Client: The target is a TIGR00725 family protein, with this sequence: MRISVIGSGSELDASTAEDAEAVGRLLAERGHTVVCGGMGGVMKAVCRGASEAGGETIGILPVDDPSAANEWVSTPIATGMGHARNVLVPLNGEAVIAISGSGGTLSEIGFANVYDRPVAGLRTHDLPWIEAVATPSEAVDYVESSTES

The starting minibinder is: GKKEIYEKAQEIMKKEAFERALKVAKEKYGYTEEDLEKLVEENGLYDFYEKIMKFLAYLIENNWDEDLILEIAYGMAFGFYLLIVIALAAAN

Backbone model:
């Protein structure tokens, strides 16, 4: 499956970075493709975890240069659409894992809700549309079990 | 109050999504306002708009920070604008 991972593009604390890397690793090990914004922070950490486990990572970039993607993105997709590209990230996953985050992440969670995508939340906001989970493994288990395949 | 925040979010959606899309529709494809309204409706984008506003209303009713709500509204307006522009391009 394609699983969207969303979270802060800013510098992370060590525990959040470790969780994001573990989510990426688990998704790759279980045969899933990571979809994300392809930039820094959570996006970079999840791509690293997936890439190191041999998984495919898709980055939907805000800029028009595919080389701007973090080094762990295997398939960069340049859009040149800036902040507006945040709508495309949850659209291109069958489910969403949200890890920490700010206003930009909340906008993506809002779009996940509008698209009726299941959302697992790890260290993120308490919303009725989010399944709050405690571990990377629980996040991946939830998105696998909540998809209608 | 809460009504004022909701009205600010509506204004953001109007200005940053609908008005910008109307300008593109008129300049690029020769649309009237009615033509754009039909396209938005036919692509289910009014339903999308209503779901966006329900999401923002939930944050307002649960006393989330106003500045954060408005930041989210801008982010969602920019994304919604893109969906309208994609629908315009697909129709033409």
């Amino acid at each position: 499956m394609r699983i969207s991972v969303i979270g802060s593009g800013s510098e992370l604390d060590a525990s959040t970075a470790e969780d994001a890397e573990a989510v990426g690793r688990l998704l790759a090990e279980r045969g899933h493709t990571v979809v994300c914004g392809g930039m820094g922070g959570v996006m970079k950490a999840v791509c690293r975890g997936a890439s190191e486990a041999g998984g495919e990572t898709i980055g939907i970039l805000p800029v028009d240069d595919p080389s701007a993607a973090n080094e762990w993105v295997s398939t960069p997709i340049a859009t040149g659409m800036g902040h507006a590209r945040n709508v495309l990230v949850p659209l291109n996953g069958e489910a969403v894992i949200a890890i920490s985050g700010s206003g930009g992440t909340l906008s993506e969670i809002g779009f996940a809700n509008v698209y009726d995508r299941p959302v697992a939340g790890l260290r993120t906001h308490d919303l009725p549309w989010i399944e709050a989970v405690a571990t990377p493994s629980e996040a991946v288990d939830y998105v696998e079990s909540s998809t209608e395949s | 109050g809460k009504k004022e925040i909701y009205e600010k979010a509506q204004e953001i959606m109007k200005k940053e999504a609908f008005e910008r899309a109307l300008k593109v529709a008129k300049e690029k494809y020769g649309y009237t306002e009615e033509d754009l309204e039909k396209l938005v409706e036919e692509n289910g984008l009014y339903d999308f708009y209503e779901k966006i506003m329900k999401f923002l209303a939930y944050l307002i009713e649960n006393n989330w920070d106003e500045d954060l709500i408005l930041e989210i509204a801008y982010g969602m307006a920019f994304g919604f604008y893109l969906l309208i522009v994609i629908a315009l391009a697909a129709a033409n």

Consultant: Every structure and outcome here is a computed prediction, and none has been confirmed by experiment.

Client: Binder Leu68 rests against target Leu106. Does p.Leu68Gly raise, lower or preserve binding?

Consultant: It lowers predicted binding sharply, and the binder can no longer be placed reliably. Glycine probably strips away the hydrophobic cover for target Leu106. The starting design remains the template, the best design so far, on which each variant is built.

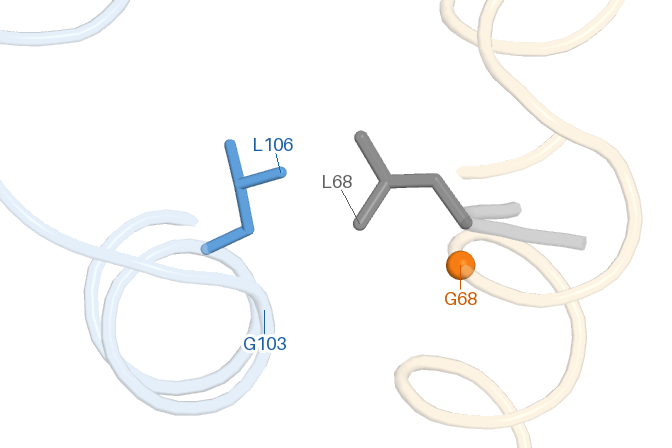
The replacement p.Leu68Gly is shown with the old side chain in gray, the new residue in orange, and target Gly103 and Leu106 in blue. Dashes in these pictures mark polar contacts in a single prediction; only those that persist from model to model count as bonds in the text.

Client: Binder Ile72 also touches target Leu106. What happens to binding with p.Ile72Leu?

Consultant: Modelled binding decreases, so isoleucine stays. There is no dependable structure to inspect, but since the two residues are the same size, the position of the branch may matter.

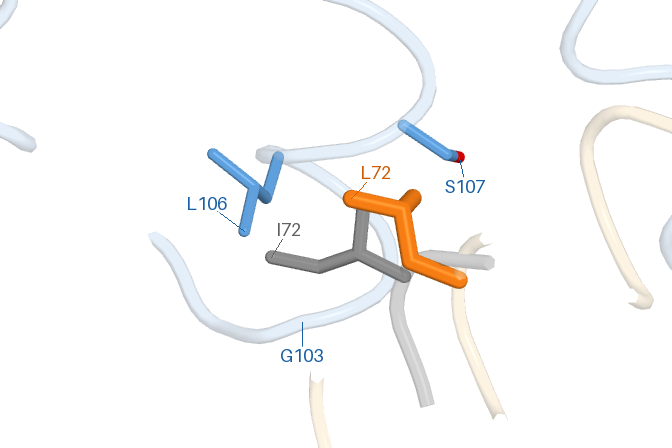
The replacement p.Ile72Leu is shown with target Gly103, Leu106 and Ser107.

Client: Binder Gly79 grazes target Ala84, Val87 and Phe111. What is the expected outcome of p.Gly79Ile?

Consultant: Probably much weaker binding, and the template stands. The complex has no clear predicted arrangement. The binder's fourth helix may lie too close to the target here to admit a branched side chain.

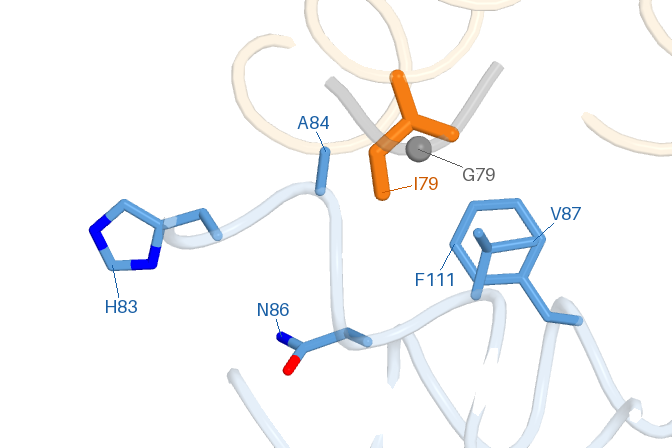
Target His83, Ala84, Asn86, Val87 and Phe111 surround the site of p.Gly79Ile.

Client: Binder Met76 lies against target Ser107, Gly110 and Phe111. Does p.Met76Val raise, lower or preserve binding?

Consultant: It lowers predicted binding greatly, so methionine is retained. No trustworthy pose emerges. Valine is likely too short to lie along the target helix as the flexible methionine does.

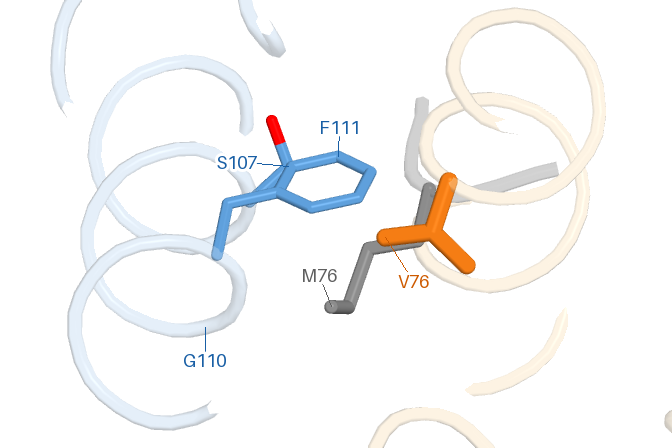
The replacement p.Met76Val appears beside target Ser107, Gly110 and Phe111.

Client: Binder Ile52 contacts target Phe111. What happens if p.Ile52Glu is introduced?

Consultant: Computed binding decreases, and the variant is set aside. Its placement is uncertain, but a charged carboxylate would plausibly be a poor partner for the aromatic ring, and costly to shield from water.

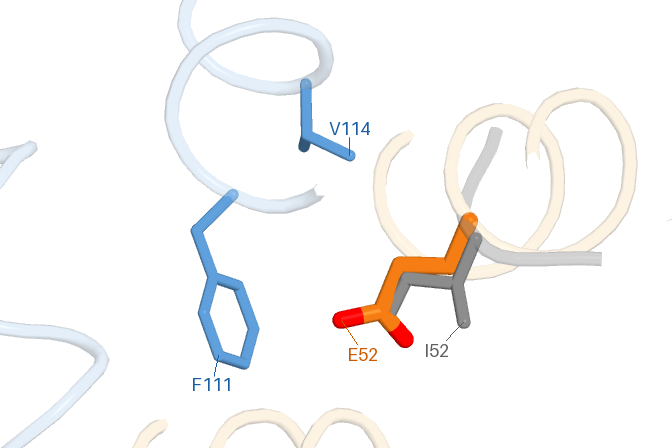
The replacement p.Ile52Glu is drawn with target Phe111 and Val114.

Client: Binder Leu82 sits among target Met81, Ala84, Val87 and Leu88. What is expected of p.Leu82Gly?

Consultant: Probably improved binding, and this variant becomes the template. Gly82 only brushes target Met81 and Ala84, and binder Phe78 loses its contact with target Ala84. These losses do not explain the gain, though leucine may have been crowding the surface.

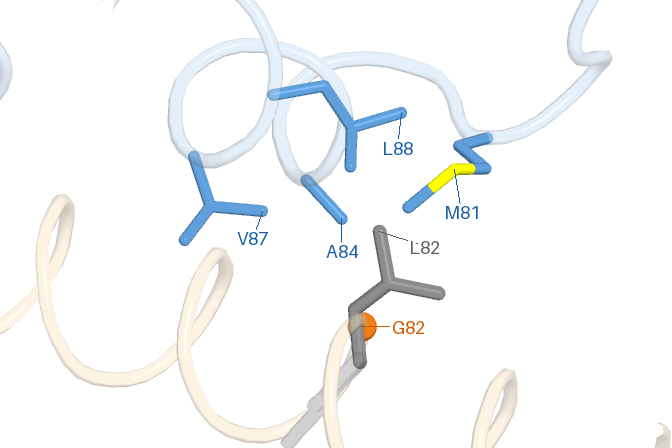
Target Met81, Ala84, Val87 and Leu88 are shown around p.Leu82Gly.

Client: In this template, binder Ile72 touches target Leu106 and Ser107. Does p.Ile72Thr raise, lower or preserve binding?

Consultant: It raises predicted binding greatly, so Thr72 joins Gly82 in the template. Threonine keeps the same partners, while binder Phe55 and Tyr58 gain contact with target Leu127. A smaller side chain, still branched next to the backbone, may let the binder settle closer. This variant alone cannot separate size from polarity.

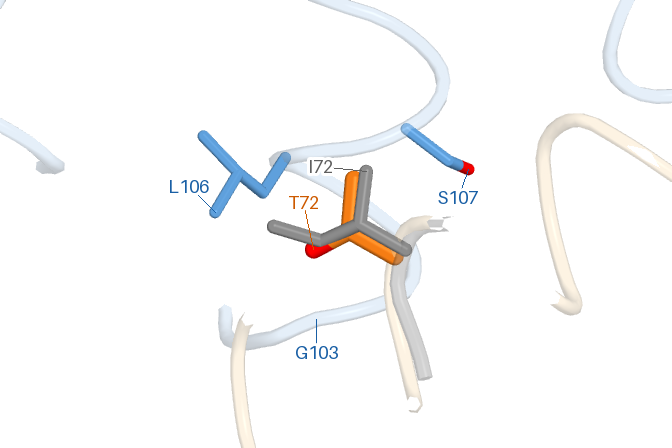
The replacement p.Ile72Thr appears with target Gly103, Leu106 and Ser107.

Client: Back at binder Ile52, which meets target Phe111, what happens with p.Ile52Trp?

Consultant: Modelled binding decreases steeply, and isoleucine stays. Tryptophan still reaches target Phe111, but binder Phe55 loses target Asn113. The large ring probably nudges the binder's third helix out of position. Together with the glutamate result, this suggests a need for a hydrophobic residue of moderate size.

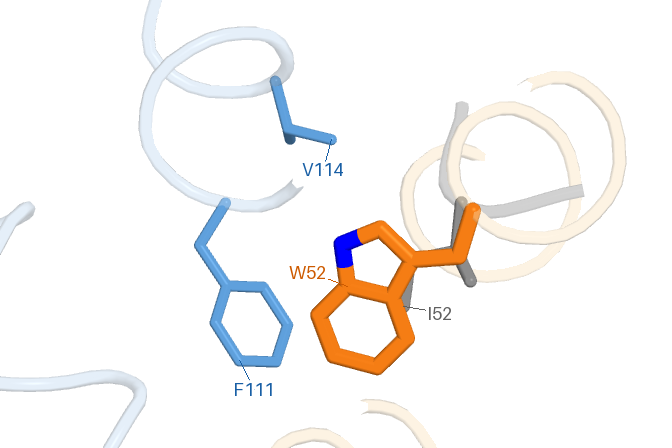
Target Phe111 and Val114 are drawn beside p.Ile52Trp.

Client: Binder Thr72 rests on target Leu106 and Ser107. What is the expected outcome of p.Thr72Val?

Consultant: Probably unchanged binding, so the template keeps threonine. Val72 contacts target Leu106 and makes a backbone hydrogen bond to target Ser107. Valine has nearly threonine's shape without the hydroxyl, so a compact branched shape seems to count for more than polarity. That also fits the poorer showing of the larger isoleucine and leucine.

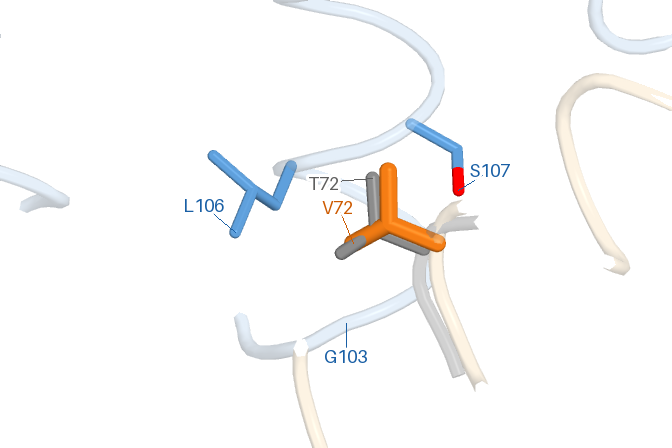
The replacement p.Thr72Val is shown near target Gly103, Leu106 and Ser107.

Client: Binder Met76 still spans target Ser107, Gly110 and Phe111. Does p.Met76Asn raise, lower or preserve binding?

Consultant: It lowers predicted binding and is not carried forward. Asparagine touches target Ser107 and Phe111 and hydrogen bonds to the Ser107 backbone, but misses Gly110. Binder Ile52 gains target Val114, while binder Phe55 loses target Asn113. The hydrogen bond apparently cannot make up for methionine's long nonpolar reach, which valine also lacks.

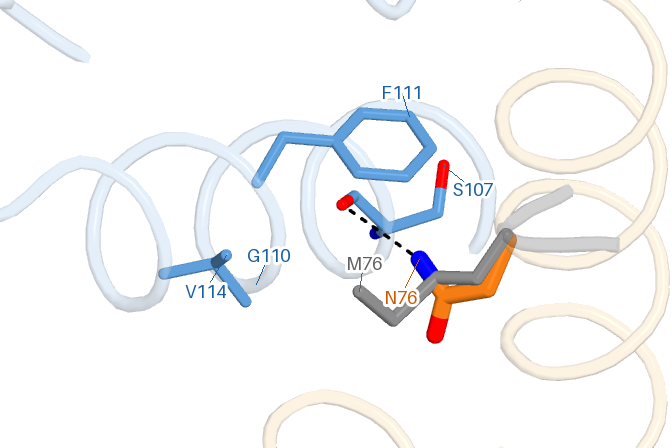
Target Ser107, Gly110, Phe111 and Val114 are shown around p.Met76Asn.

Client: Binder Phe48 leans on target Phe111, Val114 and Tyr115. What happens to binding with p.Phe48Val?

Consultant: Computed binding increases, and Val48 enters the template. It makes only glancing contact with target Val114 and Tyr115, so the contacts offer no direct explanation. Perhaps the phenyl ring was too bulky to sit comfortably against that patch.

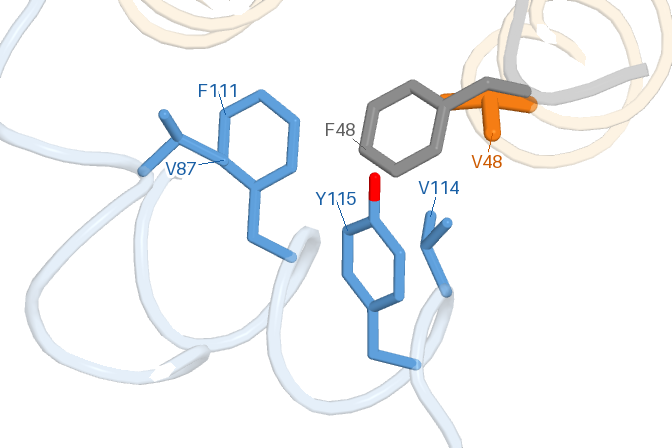
The replacement p.Phe48Val appears with target Val87, Phe111, Val114 and Tyr115.

Client: Binder Phe78 lies against target His83. What is expected of p.Phe78Glu?

Consultant: Probably about the same binding, and phenylalanine remains. Glutamate also rests against target His83. That a charge can stand in for an aromatic ring suggests a partly exposed position with little need for a particular chemistry.

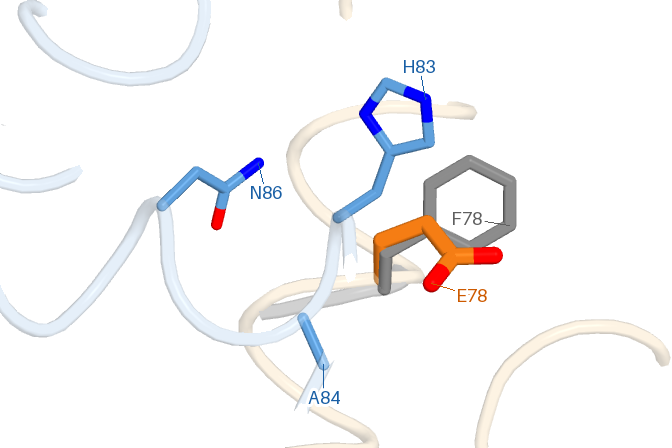
The replacement p.Phe78Glu is drawn with target His83, Ala84 and Asn86.

Client: Binder Gly79 now skims target Ala84, Asn86, Val87 and Phe111. Does p.Gly79Leu raise, lower or preserve binding?

Consultant: It lowers predicted binding severely, so glycine stays. Leucine presses against all those residues, and binder Phe78 regains target Ala84, but the backbone hydrogen bond from binder Gly75 to target Asn86 disappears. The side chain probably acts as a wedge, adding contacts while holding the helix away.

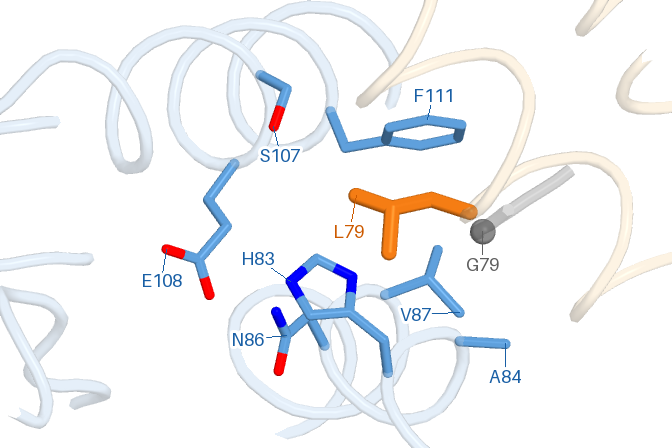
Target His83, Ala84, Asn86, Val87, Ser107, Glu108 and Phe111 surround p.Gly79Leu.

Client: At the same glycine, with the same light contacts, what happens with the polar replacement p.Gly79Asn?

Consultant: Modelled binding decreases sharply, leaving the template as it is. Asparagine hydrogen bonds to the backbone of target His83, Asn86 and Val87, and contacts target Ala84, Asn86, Val87 and Phe111. Binder Phe78 gains target Ala84, but binder Glu71 loses target Gly103, and binder Gly75 again loses its bond to target Asn86. Polar and nonpolar side chains both do badly, which points to a lack of room.

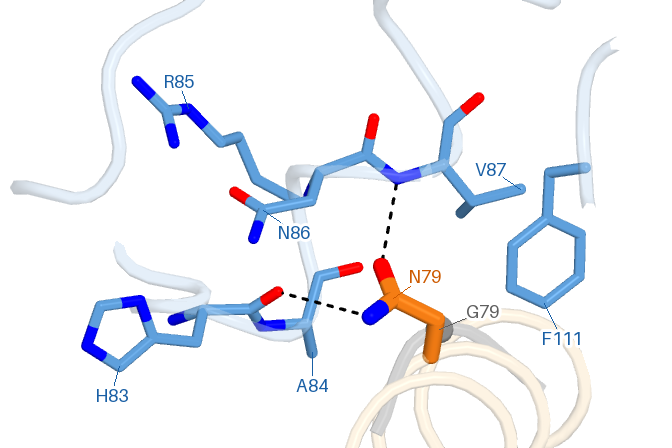
The replacement p.Gly79Asn is shown among target His83, Ala84, Arg85, Asn86, Val87 and Phe111.

Client: Binder Tyr58 meets the target loop at Leu127, Pro128 and Trp129. What is the expected outcome of p.Tyr58Trp?

Consultant: Probably unchanged binding, so tyrosine is kept. Tryptophan touches the same loop residues. Either aromatic face seems able to cover this patch, and the larger ring brings no evident advantage.

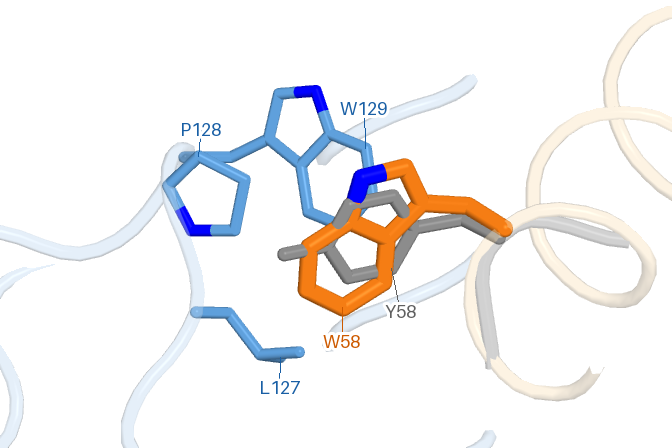
Target Leu127, Pro128 and Trp129 are drawn beside p.Tyr58Trp.

Client: Binder Gly79 lies just within reach of target Phe111, as well as Ala84, Asn86 and Val87. Does p.Gly79Phe raise, lower or preserve binding?

Consultant: It lowers predicted binding greatly, and the template keeps glycine. No reliable complex is predicted. As with isoleucine, leucine and asparagine, the likely trouble is added volume, whatever an aromatic neighbour might offer.

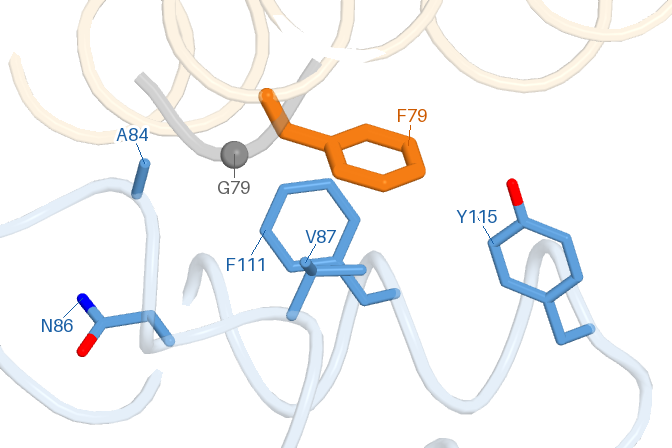
The replacement p.Gly79Phe appears with target Ala84, Asn86, Val87, Phe111 and Tyr115.

Client: Returning to binder Phe78 and its contact with target His83, what happens with p.Phe78Leu?

Consultant: Computed binding stays put, and so does the template. Leucine only grazes target His83 and Ala84. Like the glutamate result, this suggests that the ring contributes little.

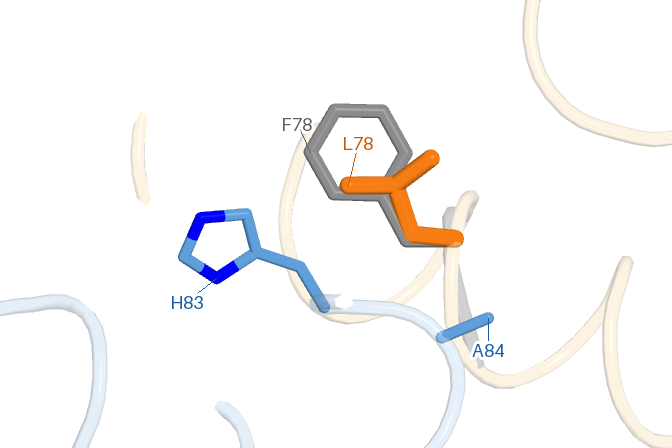
Target His83 and Ala84 are shown next to p.Phe78Leu.

Client: Binder Glu71 touches target Gly103. What is expected of p.Glu71Gly?

Consultant: Probably much the same binding, and the replacement is not adopted. Glycine has no consistent contact with the target, so the touch on Gly103 appears dispensable.

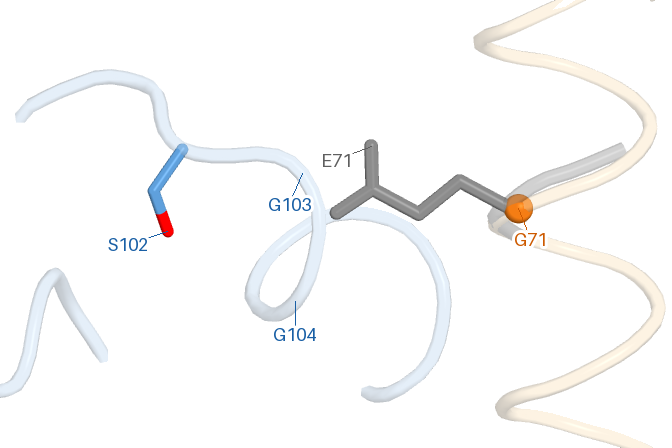
The replacement p.Glu71Gly is drawn with target Ser102, Gly103 and Gly104.

Client: Which design comes out best overall?

Consultant: The template carrying p.Phe48Val+p.Ile72Thr+p.Leu82Gly. It is predicted to bind far better than the starting design, with a confidently modelled interface. Its sequence is: GKKEIYEKAQEIMKKEAFERALKVAKEKYGYTEEDLEKLVEENGLYDVYEKIMKFLAYLIENNWDEDLILETAYGMAFGFYGLIVIALAAAN

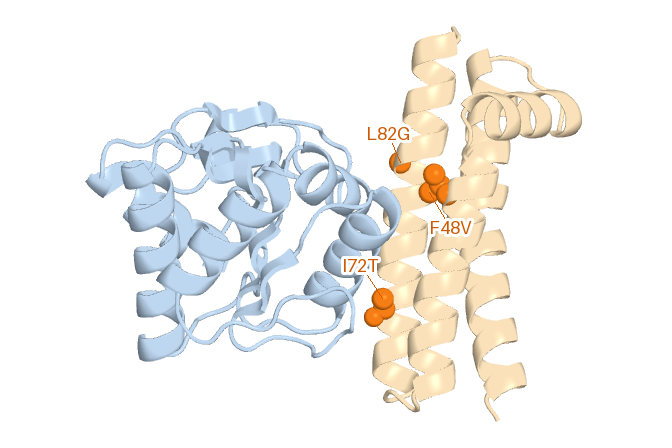
The whole final complex is shown with the target in pale blue, the binder in pale orange and the side chains that differ from the start as orange spheres.

Client: What does this target want from a binder?

Consultant: The predictions favor a mostly hydrophobic face that sits close to the target. On the binder's fourth helix, that means Leu68 against target Leu106, a compact threonine or valine at 72 beside target Leu106 and Ser107, and the long, nonpolar Met76 across target Ser107, Gly110 and Phe111. Binder position 79 does best as glycine, probably because it lets the Gly75 backbone reach target Asn86.

On the third helix, they favor the medium-sized, hydrophobic Ile52 against target Phe111, and accept tyrosine or tryptophan at 58 against the target loop from Leu127 to Trp129. Binder Phe55 and Trp64 also reach target Leu127, binder Lys51 meets target Val114, and binder Leu83 meets target Val87 and Tyr115, though no variant tests them. Binder positions 71 and 78 tolerate the replacements tried.

In the binder, the predictions argue against removing the side chain at 68, shortening it at 76, putting glutamate or tryptophan at 52, or adding bulk at 79. They prefer valine to phenylalanine at 48 and glycine to leucine at 82, so extra contacts seem to be worth less here than an uncrowded fit.